# Minibinder substitutions against an archaeal response regulatory domain

The target is a response regulatory domain-containing protein from Archaea.

Target sequence: MEHGCEERVYNFLLQDERVMPGRSQTLVAGTSDLFLQSRITELAVSLGVAAYFAADSAGLKRQVTPDTVLVVLDLSDPDYDPFEAARDMKGAWPSLQILGFFPHVKAELRTQGERAGVDVIVPNSKFLETLKKVLEQEVRPPE

Starting binder sequence: QSIDEFFKEIGKDANELTVLALRLLIYQREEAARRSGSPAALKRVARMMELLVDLEEEVRRRAQ

Predicted complex (target, then binder):
């Protein structure tokens, strides 16, 4: 029962092109927050973009491909150094766009992001709105 | 925050796109759990799948 039921759900989900897009453009985000992950994924899918998540700099870099149009960094993330990650990725992929977000009360994170090469930096309250605008600019039109 | 609490909270304003997004996230977490071999991670994913089925039904009901 458990094995057969889970297998049917798993197989169904794998066959949905929207769930497993084969050649979609991607974004990679450095956040483990499930609420943020769900909101980022909602927006990405609405624009035909596959969203991937990592908990550290190595995971972020592993997920960047030539189809990656955006990297998203929580500049206040406690689990990795987002400024080191930004510098590394800009060194490896100078044209890769990086969007950072931060709690407005921690204004020093904006300055640190600018110094690390983050291209667009917004307070948390502007994040989803800005993500939408940036993705719309970076995504190739379908077909 | 527990996964049950997360699904309760996100379910308040969930729509079909929310369900799709959660499906994709669960797939990524299952892949990671399989790579790690962690029974606890696999159990968490199984619980998320159960909660997703319930949420999908609820969202479908609201759309009618």
């Amino acid at each position: 029962m458990e094995h057969g039921c889970e297998e049917r759900v798993y197989n169904f989900l794998l066959q949905d092109e929207r769930v497993m897009p084969g050649r979609s453009q991607t974004l990679v985000a450095g956040t483990s927050d499930l609420f943020l992950q769900s909101r980022i994924t909602e927006l990405a899918v609405s624009l035909g973009v596959a969203a991937y998540f990592a908990a550290d700099s190595a995971g972020l870099k592993r997920q960047v491909t030539p189809d990656t149009v955006l990297v998203v960094l929580d500049l206040s993330d406690p689990d990795y150094d987002p400024f080191e990650a930004a510098r590394d990725m800009k060194g490896a992929w100078p044209s890769l766009q990086i969007l950072g977000f931060f709690p407005h009360v921690k204004a020093e994170l904006r300055t640190q992001g600018e110094r690390a090469g983050v291209d667009v930096i917004v307070p948390n309250s502007k994040f989803l709105e800005t993500l939408k605008k940036v993705l719309e600019q970076e995504v190739r039109p379908p077909e | 925050q527990s996964i049950d609490e997360f699904f309760k909270e996100i379910g308040k304003d969930a729509n079909e796109l929310t369900v799709l997004a959660l499906r994709l996230l669960i797939y990524q977490r299952e892949e990671a759990a399989r790579r790690s071999g962690s029974p606890a991670a696999l159990k968490r994913v199984a619980r998320m799948m159960e909660l997703l089925v319930d949420l999908e039904e609820e969202v479908r009901r609201r759309a009618q």

All structures and outcomes here are computed predictions, plausible but not verified by measurement.

## Round 1: L24E/M49K

Is the L24E/M49K variant predicted to bind the target less well than the parent sequence?

Result: Yes, much weaker binding is predicted. Binder L24, in helix 2, only grazes target T41 and V45, while binder M49, in helix 3, makes no lasting contact. With both hydrophobic side chains replaced by charged ones, no reliable binding arrangement emerges. These sparse contacts do not explain the drop, and the starting design stays.

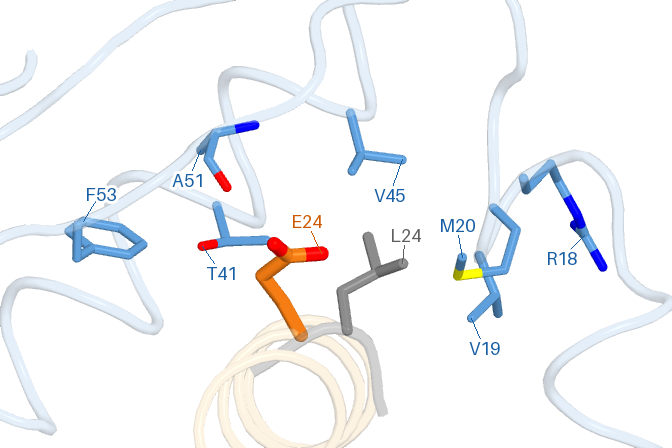
L24E near target R18, T41 and V45, with the old side chain gray, the new one orange and target residues blue. Each close-up shows one of several predicted models, with close polar atoms joined by dashes; only those that persist from model to model count as bonds in the text.

## Round 2: L20A/R23T/L24E

Could L20A/R23T/L24E give the binder a tighter predicted hold on the target?

Result: No, a looser hold is predicted. All three positions lie in binder helix 2, where L20 rests against target V19, R23 has no stable partner and L24 makes only glancing contact. Alanine may be too short to reach that valine, but the variant's placement is uncertain and the substitutions cannot be judged separately. The parent sequence stands.

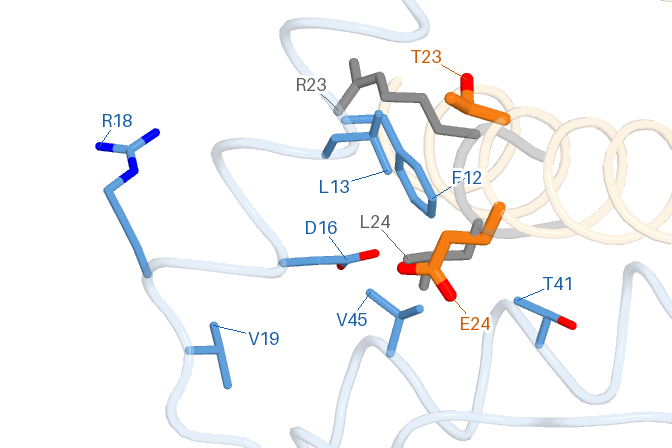
L24E and R23T with target D16, R18, V19 and T41.

## Round 3: F6Y/L24E

Would F6Y/L24E be considered an affinity-maturing change in the model?

Result: No, it erodes predicted affinity. Binder F6, in helix 1, lies against target L34 and F35. Tyrosine keeps the ring but adds a hydroxyl, which could be costly on this nonpolar patch. L24E is present too, and no dependable complex shows which matters. Neither is kept.

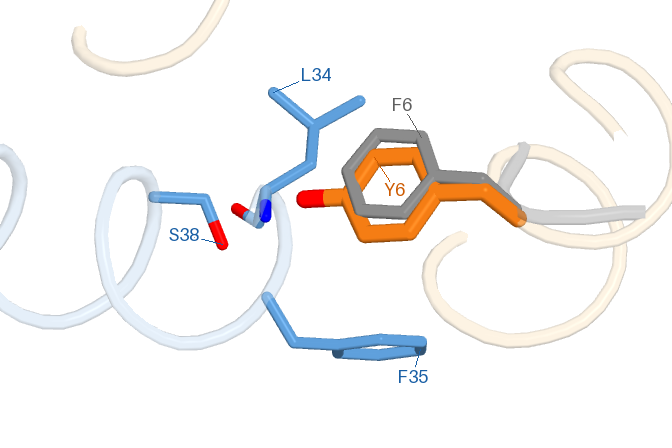
F6Y beside target L34, F35 and S38.

## Round 4: L24E/E56R/R60E

Would the L24E/E56R/R60E variant be expected to bind less well than the parent sequence?

Result: No; better binding is expected. Binder E24 forms a salt bridge with target R18. In binder helix 3, E56 had no lasting contact, whereas R56 lies against target F12 and pairs with target D16. Binder position 60 stays clear of the target. Elsewhere, binder R23, Y27 and M49 gain contacts with target D16, R18 and V9, respectively.

Complementary charges plausibly help, but L24E also appeared in three unsuccessful variants, so its value seems to depend on its companions. All three substitutions enter the parent sequence.

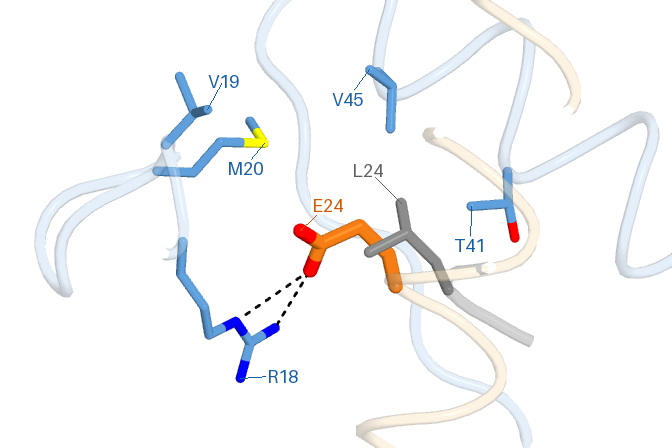
L24E with target R18, V19, T41 and V45.

## Round 5: I3V/L20R/R29Y

Could I3V/L20R/R29Y tighten the binder's modelled hold on the target?

Result: No, the modelled hold is much looser. Binder I3, in helix 1, and L20 have no persistent target contact in the current parent sequence, while binder R29, in helix 2, hydrogen-bonds to target Q37. The variant cannot be placed reliably, and these contacts do not reveal the cause. It is set aside.

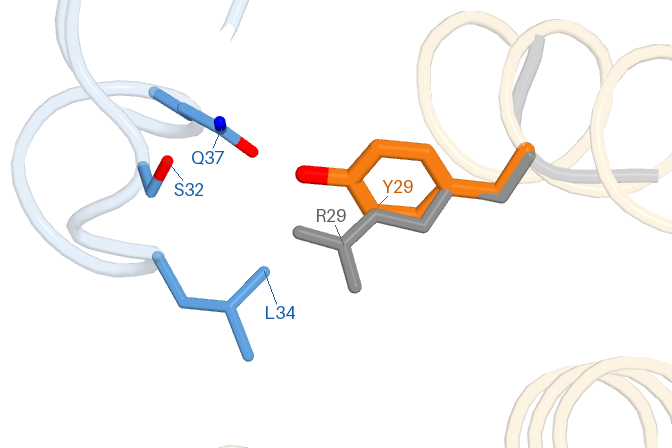
R29Y near target S32, L34 and Q37.

## Round 6: R29Y/R35K

Would R29Y/R35K count as a change that matures predicted affinity?

Result: Yes, predicted affinity rises greatly. Binder Y29 preserves the hydrogen bond to target Q37 and adds packing against target L34 and Q37. Tyrosine seems suited to this mixed surface, offering both a broad ring and a polar tip. Binder Q28 also gains a hydrogen bond to the backbone of target F53.

Binder position 35, in helix 2, has no stable contact as either arginine or lysine. Y29 is therefore the likelier contributor, although it is not tested alone, and round 5's loss now points toward I3V or L20R. Both R29Y and R35K are carried forward.

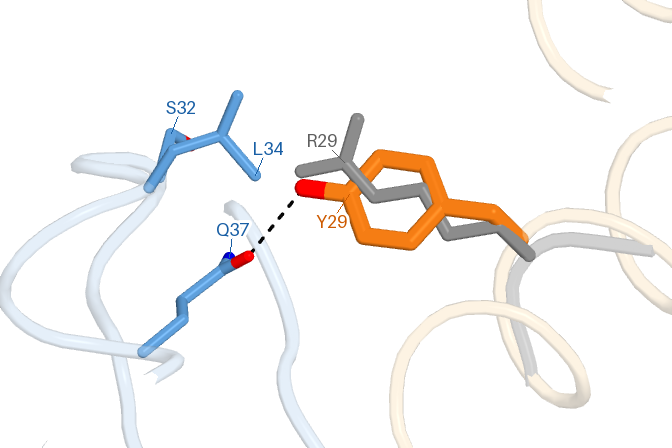
R29Y alongside target S32, L34 and Q37.

## Round 7: T18I/R56Q/E57M

Would the T18I/R56Q/E57M variant be expected to bind less well than the parent sequence?

Result: Yes, far weaker binding is expected. Binder T18, in helix 2, hydrogen-bonds to target E42, which isoleucine's side chain cannot do. In binder helix 3, Q56 loses the contact with target F12, and M57 gives up a salt bridge with target R8. The binder adopts a different position, with M57 against target N124, suggesting that the lost contacts together help set its orientation. The parent sequence is retained.

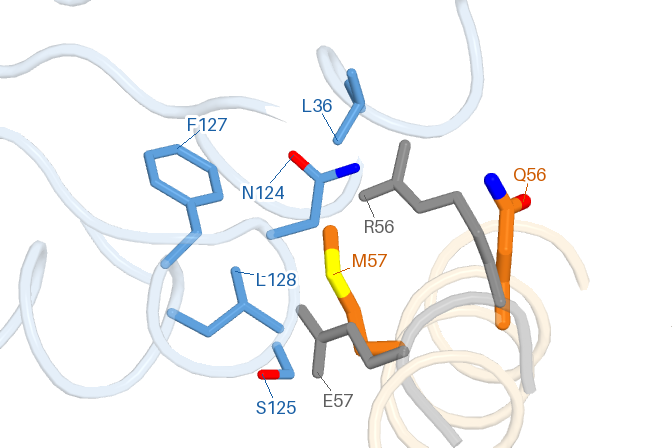
E57M and R56Q with target L36, N124, F127 and L128.

## Round 8: A21Q/M48A/E57D

Could A21Q/M48A/E57D give the binder a tighter computed grip?

Result: No, the computed grip is far looser. Binder A21, in helix 2, sits against target T41 and E42, where glutamine may be too bulky. Binder M48, in helix 3, merely brushes target L34. E57D keeps the negative charge but shortens its reach toward target R8. Without a trustworthy complex these explanations remain tentative, and the variant is dropped.

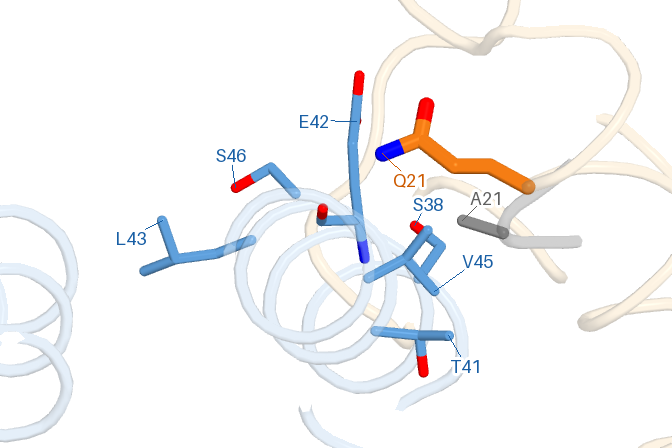
A21Q near target S38, T41, E42 and V45.

## Round 9: E24Y/Y27R

Would the model treat E24Y/Y27R as an affinity-maturing change?

Result: No, it sharply erodes predicted affinity. In helix 2, binder E24 pairs with target R18, and binder Y27 lies against target L13 and R18. Together the substitutions remove a negative charge and add a positive one near that arginine, probably turning attraction into repulsion. No convincing complex emerges, and the parent sequence stays.

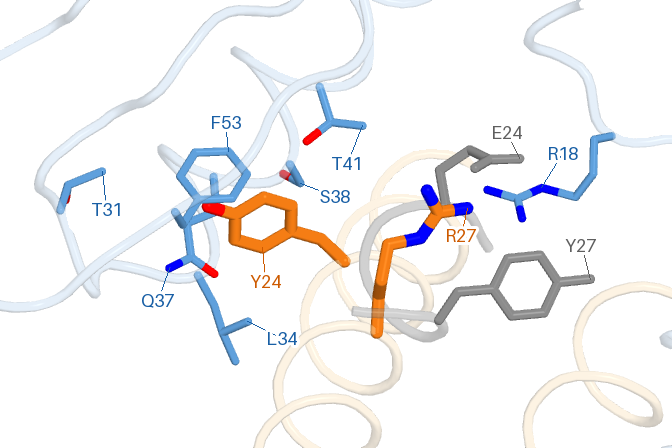
E24Y and Y27R with target R18, Q37, T41 and F53.

## Round 10: E9D/L22G

Is weaker binding predicted for E9D/L22G than for the parent sequence?

Result: Yes, much weaker binding is predicted. Binder E9, in helix 1, rests on target F35, and binder L22 skims target S38. Both contacts disappear and the binder shifts. Aspartate offers less carbon chain to lay against a ring, while glycine may destabilize helix 2, so even these modest contact losses could accompany a wider disturbance. Neither is adopted.

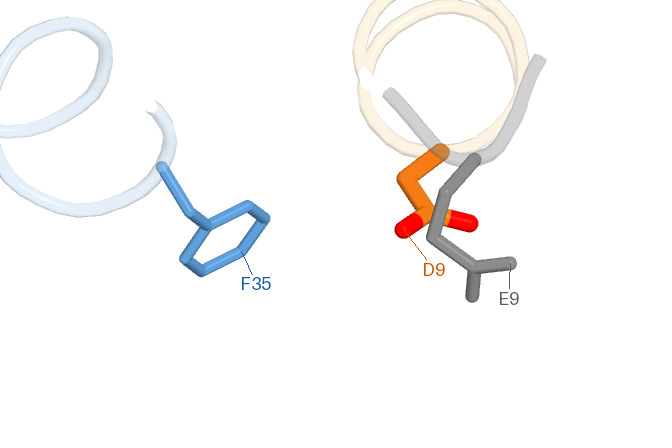
E9D and target F35.

## Round 11: F6Y/A21G/L52V

Could F6Y/A21G/L52V strengthen the binder's predicted hold?

Result: No, a much looser hold is predicted, with no well-defined complex. Binder F6 now contacts target L34, F35 and S38, and tyrosine again brings a hydroxyl to this patch. A21G removes the methyl group facing target T41 and E42, while L52V shortens a helix 3 side chain that meets target F12. Each could loosen the fit, and none is kept.

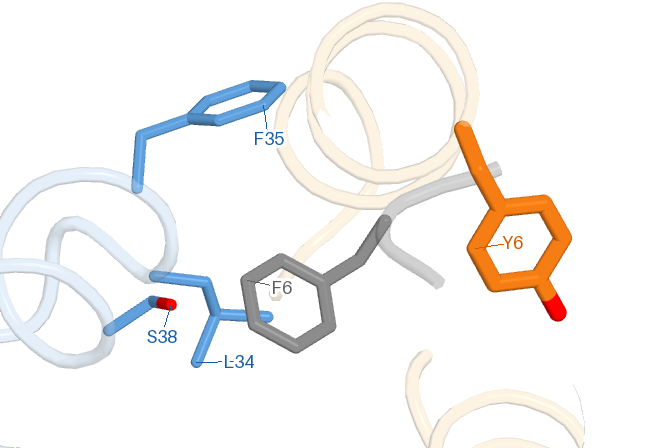
F6Y with target L34, F35 and S38.

## Round 12: F6H/I10K/E24D

Would F6H/I10K/E24D be considered affinity-maturing in the model?

Result: No, predicted affinity falls steeply. Histidine is smaller and more polar than the binder's F6. Binder I10, also in helix 1, leans on target R39, which may repel a lysine. E24D shortens the side chain that pairs with target R18. The variant has no reliable placement to help separate these effects, so it is discarded with the cause unresolved.

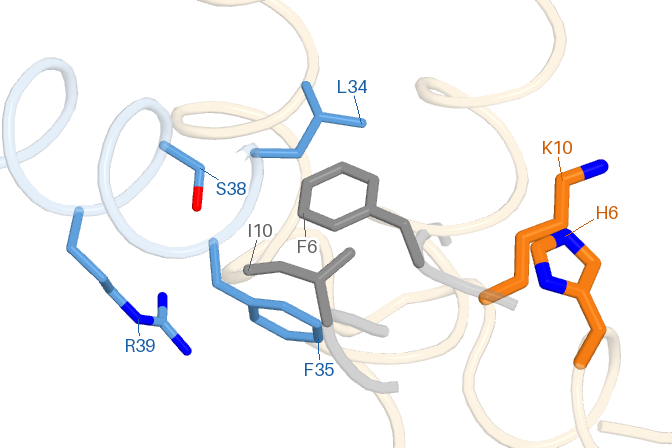
F6H and I10K near target L34, F35, S38 and R39.

## Round 13: L17K/L20V/E57Y

Is the L17K/L20V/E57Y variant predicted to bind less well than the parent sequence?

Result: Yes, far poorer binding is predicted. Binder L17, in helix 2, covers target E42, V45 and S46. Lysine might pair with the glutamate but would probably fit the valine less well. Binder L20, which again touches target V19, is shortened, and E57Y removes the charge that pairs with target R8. No credible complex is found, and the parent sequence remains.

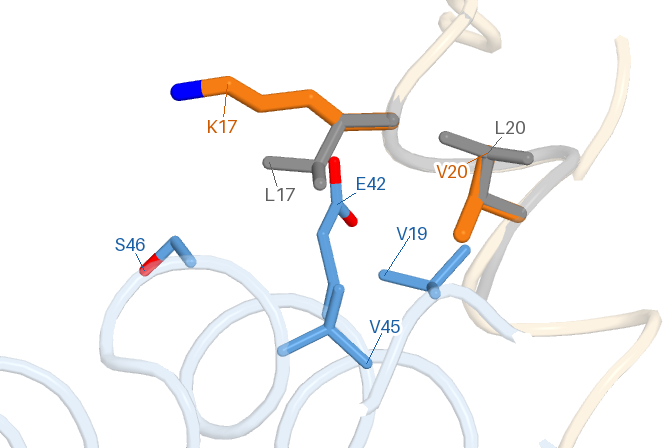
L17K and L20V with target V19, E42, V45 and S46.

## Round 14: F6H/E24K/L52R

Could F6H/E24K/L52R give the binder a tighter hold in the model?

Result: No, the modelled hold is far looser. E24K reverses the charge facing target R18, making repulsion likely. F6H and L52R put more polar side chains against target F35 and F12, respectively. All three could disturb the interface, though the binder's position is too uncertain to tell. The variant is not retained.

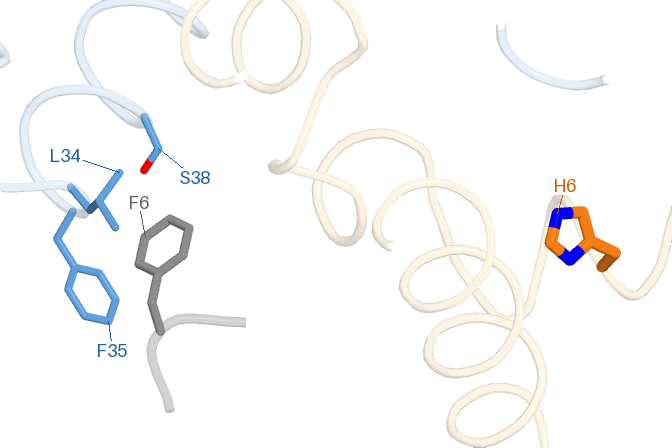
F6H near target L34, F35 and S38.

## Round 15: L17K/V53K

Would L17K/V53K qualify as a change that matures computed affinity?

Result: No, it greatly erodes computed affinity. Binder V53, in helix 3, nestles against target R8, V9 and F12, so a lysine there would meet both nonpolar groups and a like charge. L17K again replaces the leucine over target V45. Burying these charges is a plausible penalty, although no reliable complex confirms it. Neither goes forward.

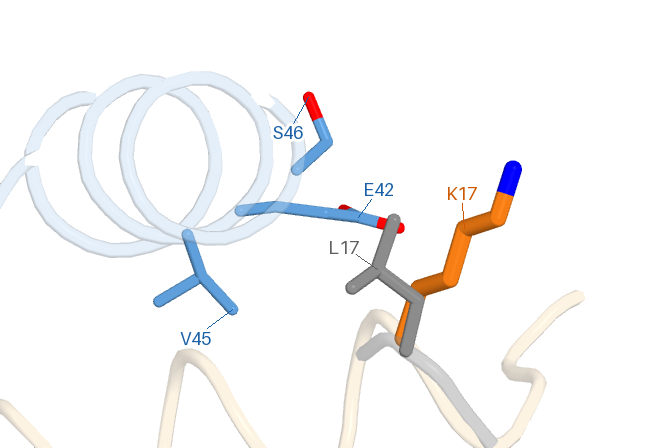
L17K beside target E42, V45 and S46.

## Round 16: E9Y/L25S/M48I

Would E9Y/L25S/M48I be expected to bind less well than the parent sequence?

Result: Yes, much weaker binding is expected. Binder L25, in helix 2, fits against target Q37, S38 and F53, and the small, polar serine would probably leave a gap. E9Y also alters the contact with target F35, while M48I changes a marginal one with target L34. The variant's placement is uncertain, and no single substitution can be blamed. The parent sequence is unchanged.

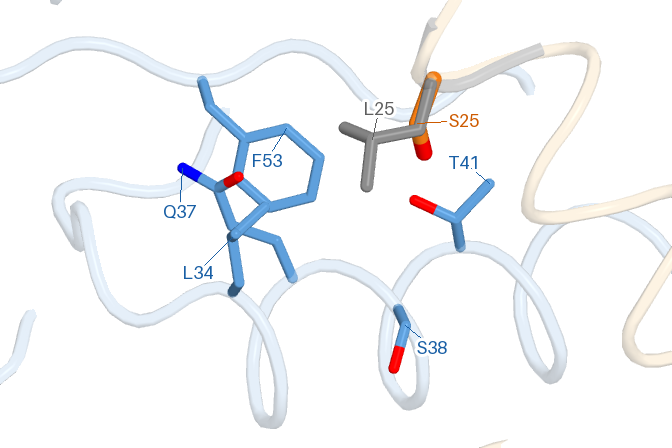
L25S with target Q37, S38, T41 and F53.

## The resulting design

The best design overall comes from round 6 and carries L24E/R29Y/R35K/E56R/R60E. It is predicted to bind far better than the starting design, with a confidently modelled interface.

Final binder sequence: QSIDEFFKEIGKDANELTVLALRELIYQYEEAARKSGSPAALKRVARMMELLVDLREEVERRAQ

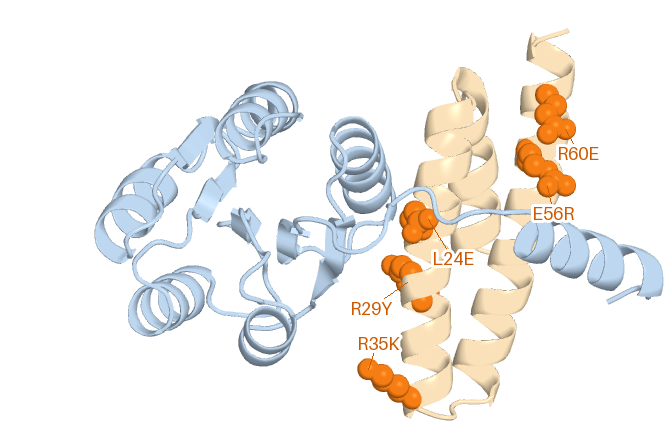
The whole final complex, with the target pale blue, the binder pale orange and side chains that differ from the start as orange spheres.

## What this target wants from a binder

The predictions favor nonpolar packing supported by matched charges. Because every round combines substitutions, the preferences at individual positions are inferences.

Binder helix 2 carries much of the interface. The predictions favor leucines at 17, 20 and 25, against target V45, V19 and F53, and a small alanine at 21. Binder Y27 covers target L13 and R18, while binder Y29 combines packing and hydrogen bonding at target L34 and Q37. Binder T18 hydrogen-bonds to target E42, and binder Q28 to the backbone of target A51 and F53.

On either side, binder F6 and the carbon chain of E9 meet target F35, while binder M49, L52, V53 and R56 cover the patch around target V9, F12 and L13. The favored charge pairs are binder D13 with target R39, binder R23 with target D16, binder E24 with target R18, and binder D54 and E57 with target R8.

The predictions argue against positive charges facing target arginines, polar replacements at the hydrophobic contacts, shortened contact side chains, extra bulk at binder position 21 and glycine within helix 2. They also favor judging a substitution in more than one combination, since L24E and R29Y each appear in both weaker and stronger predicted binders.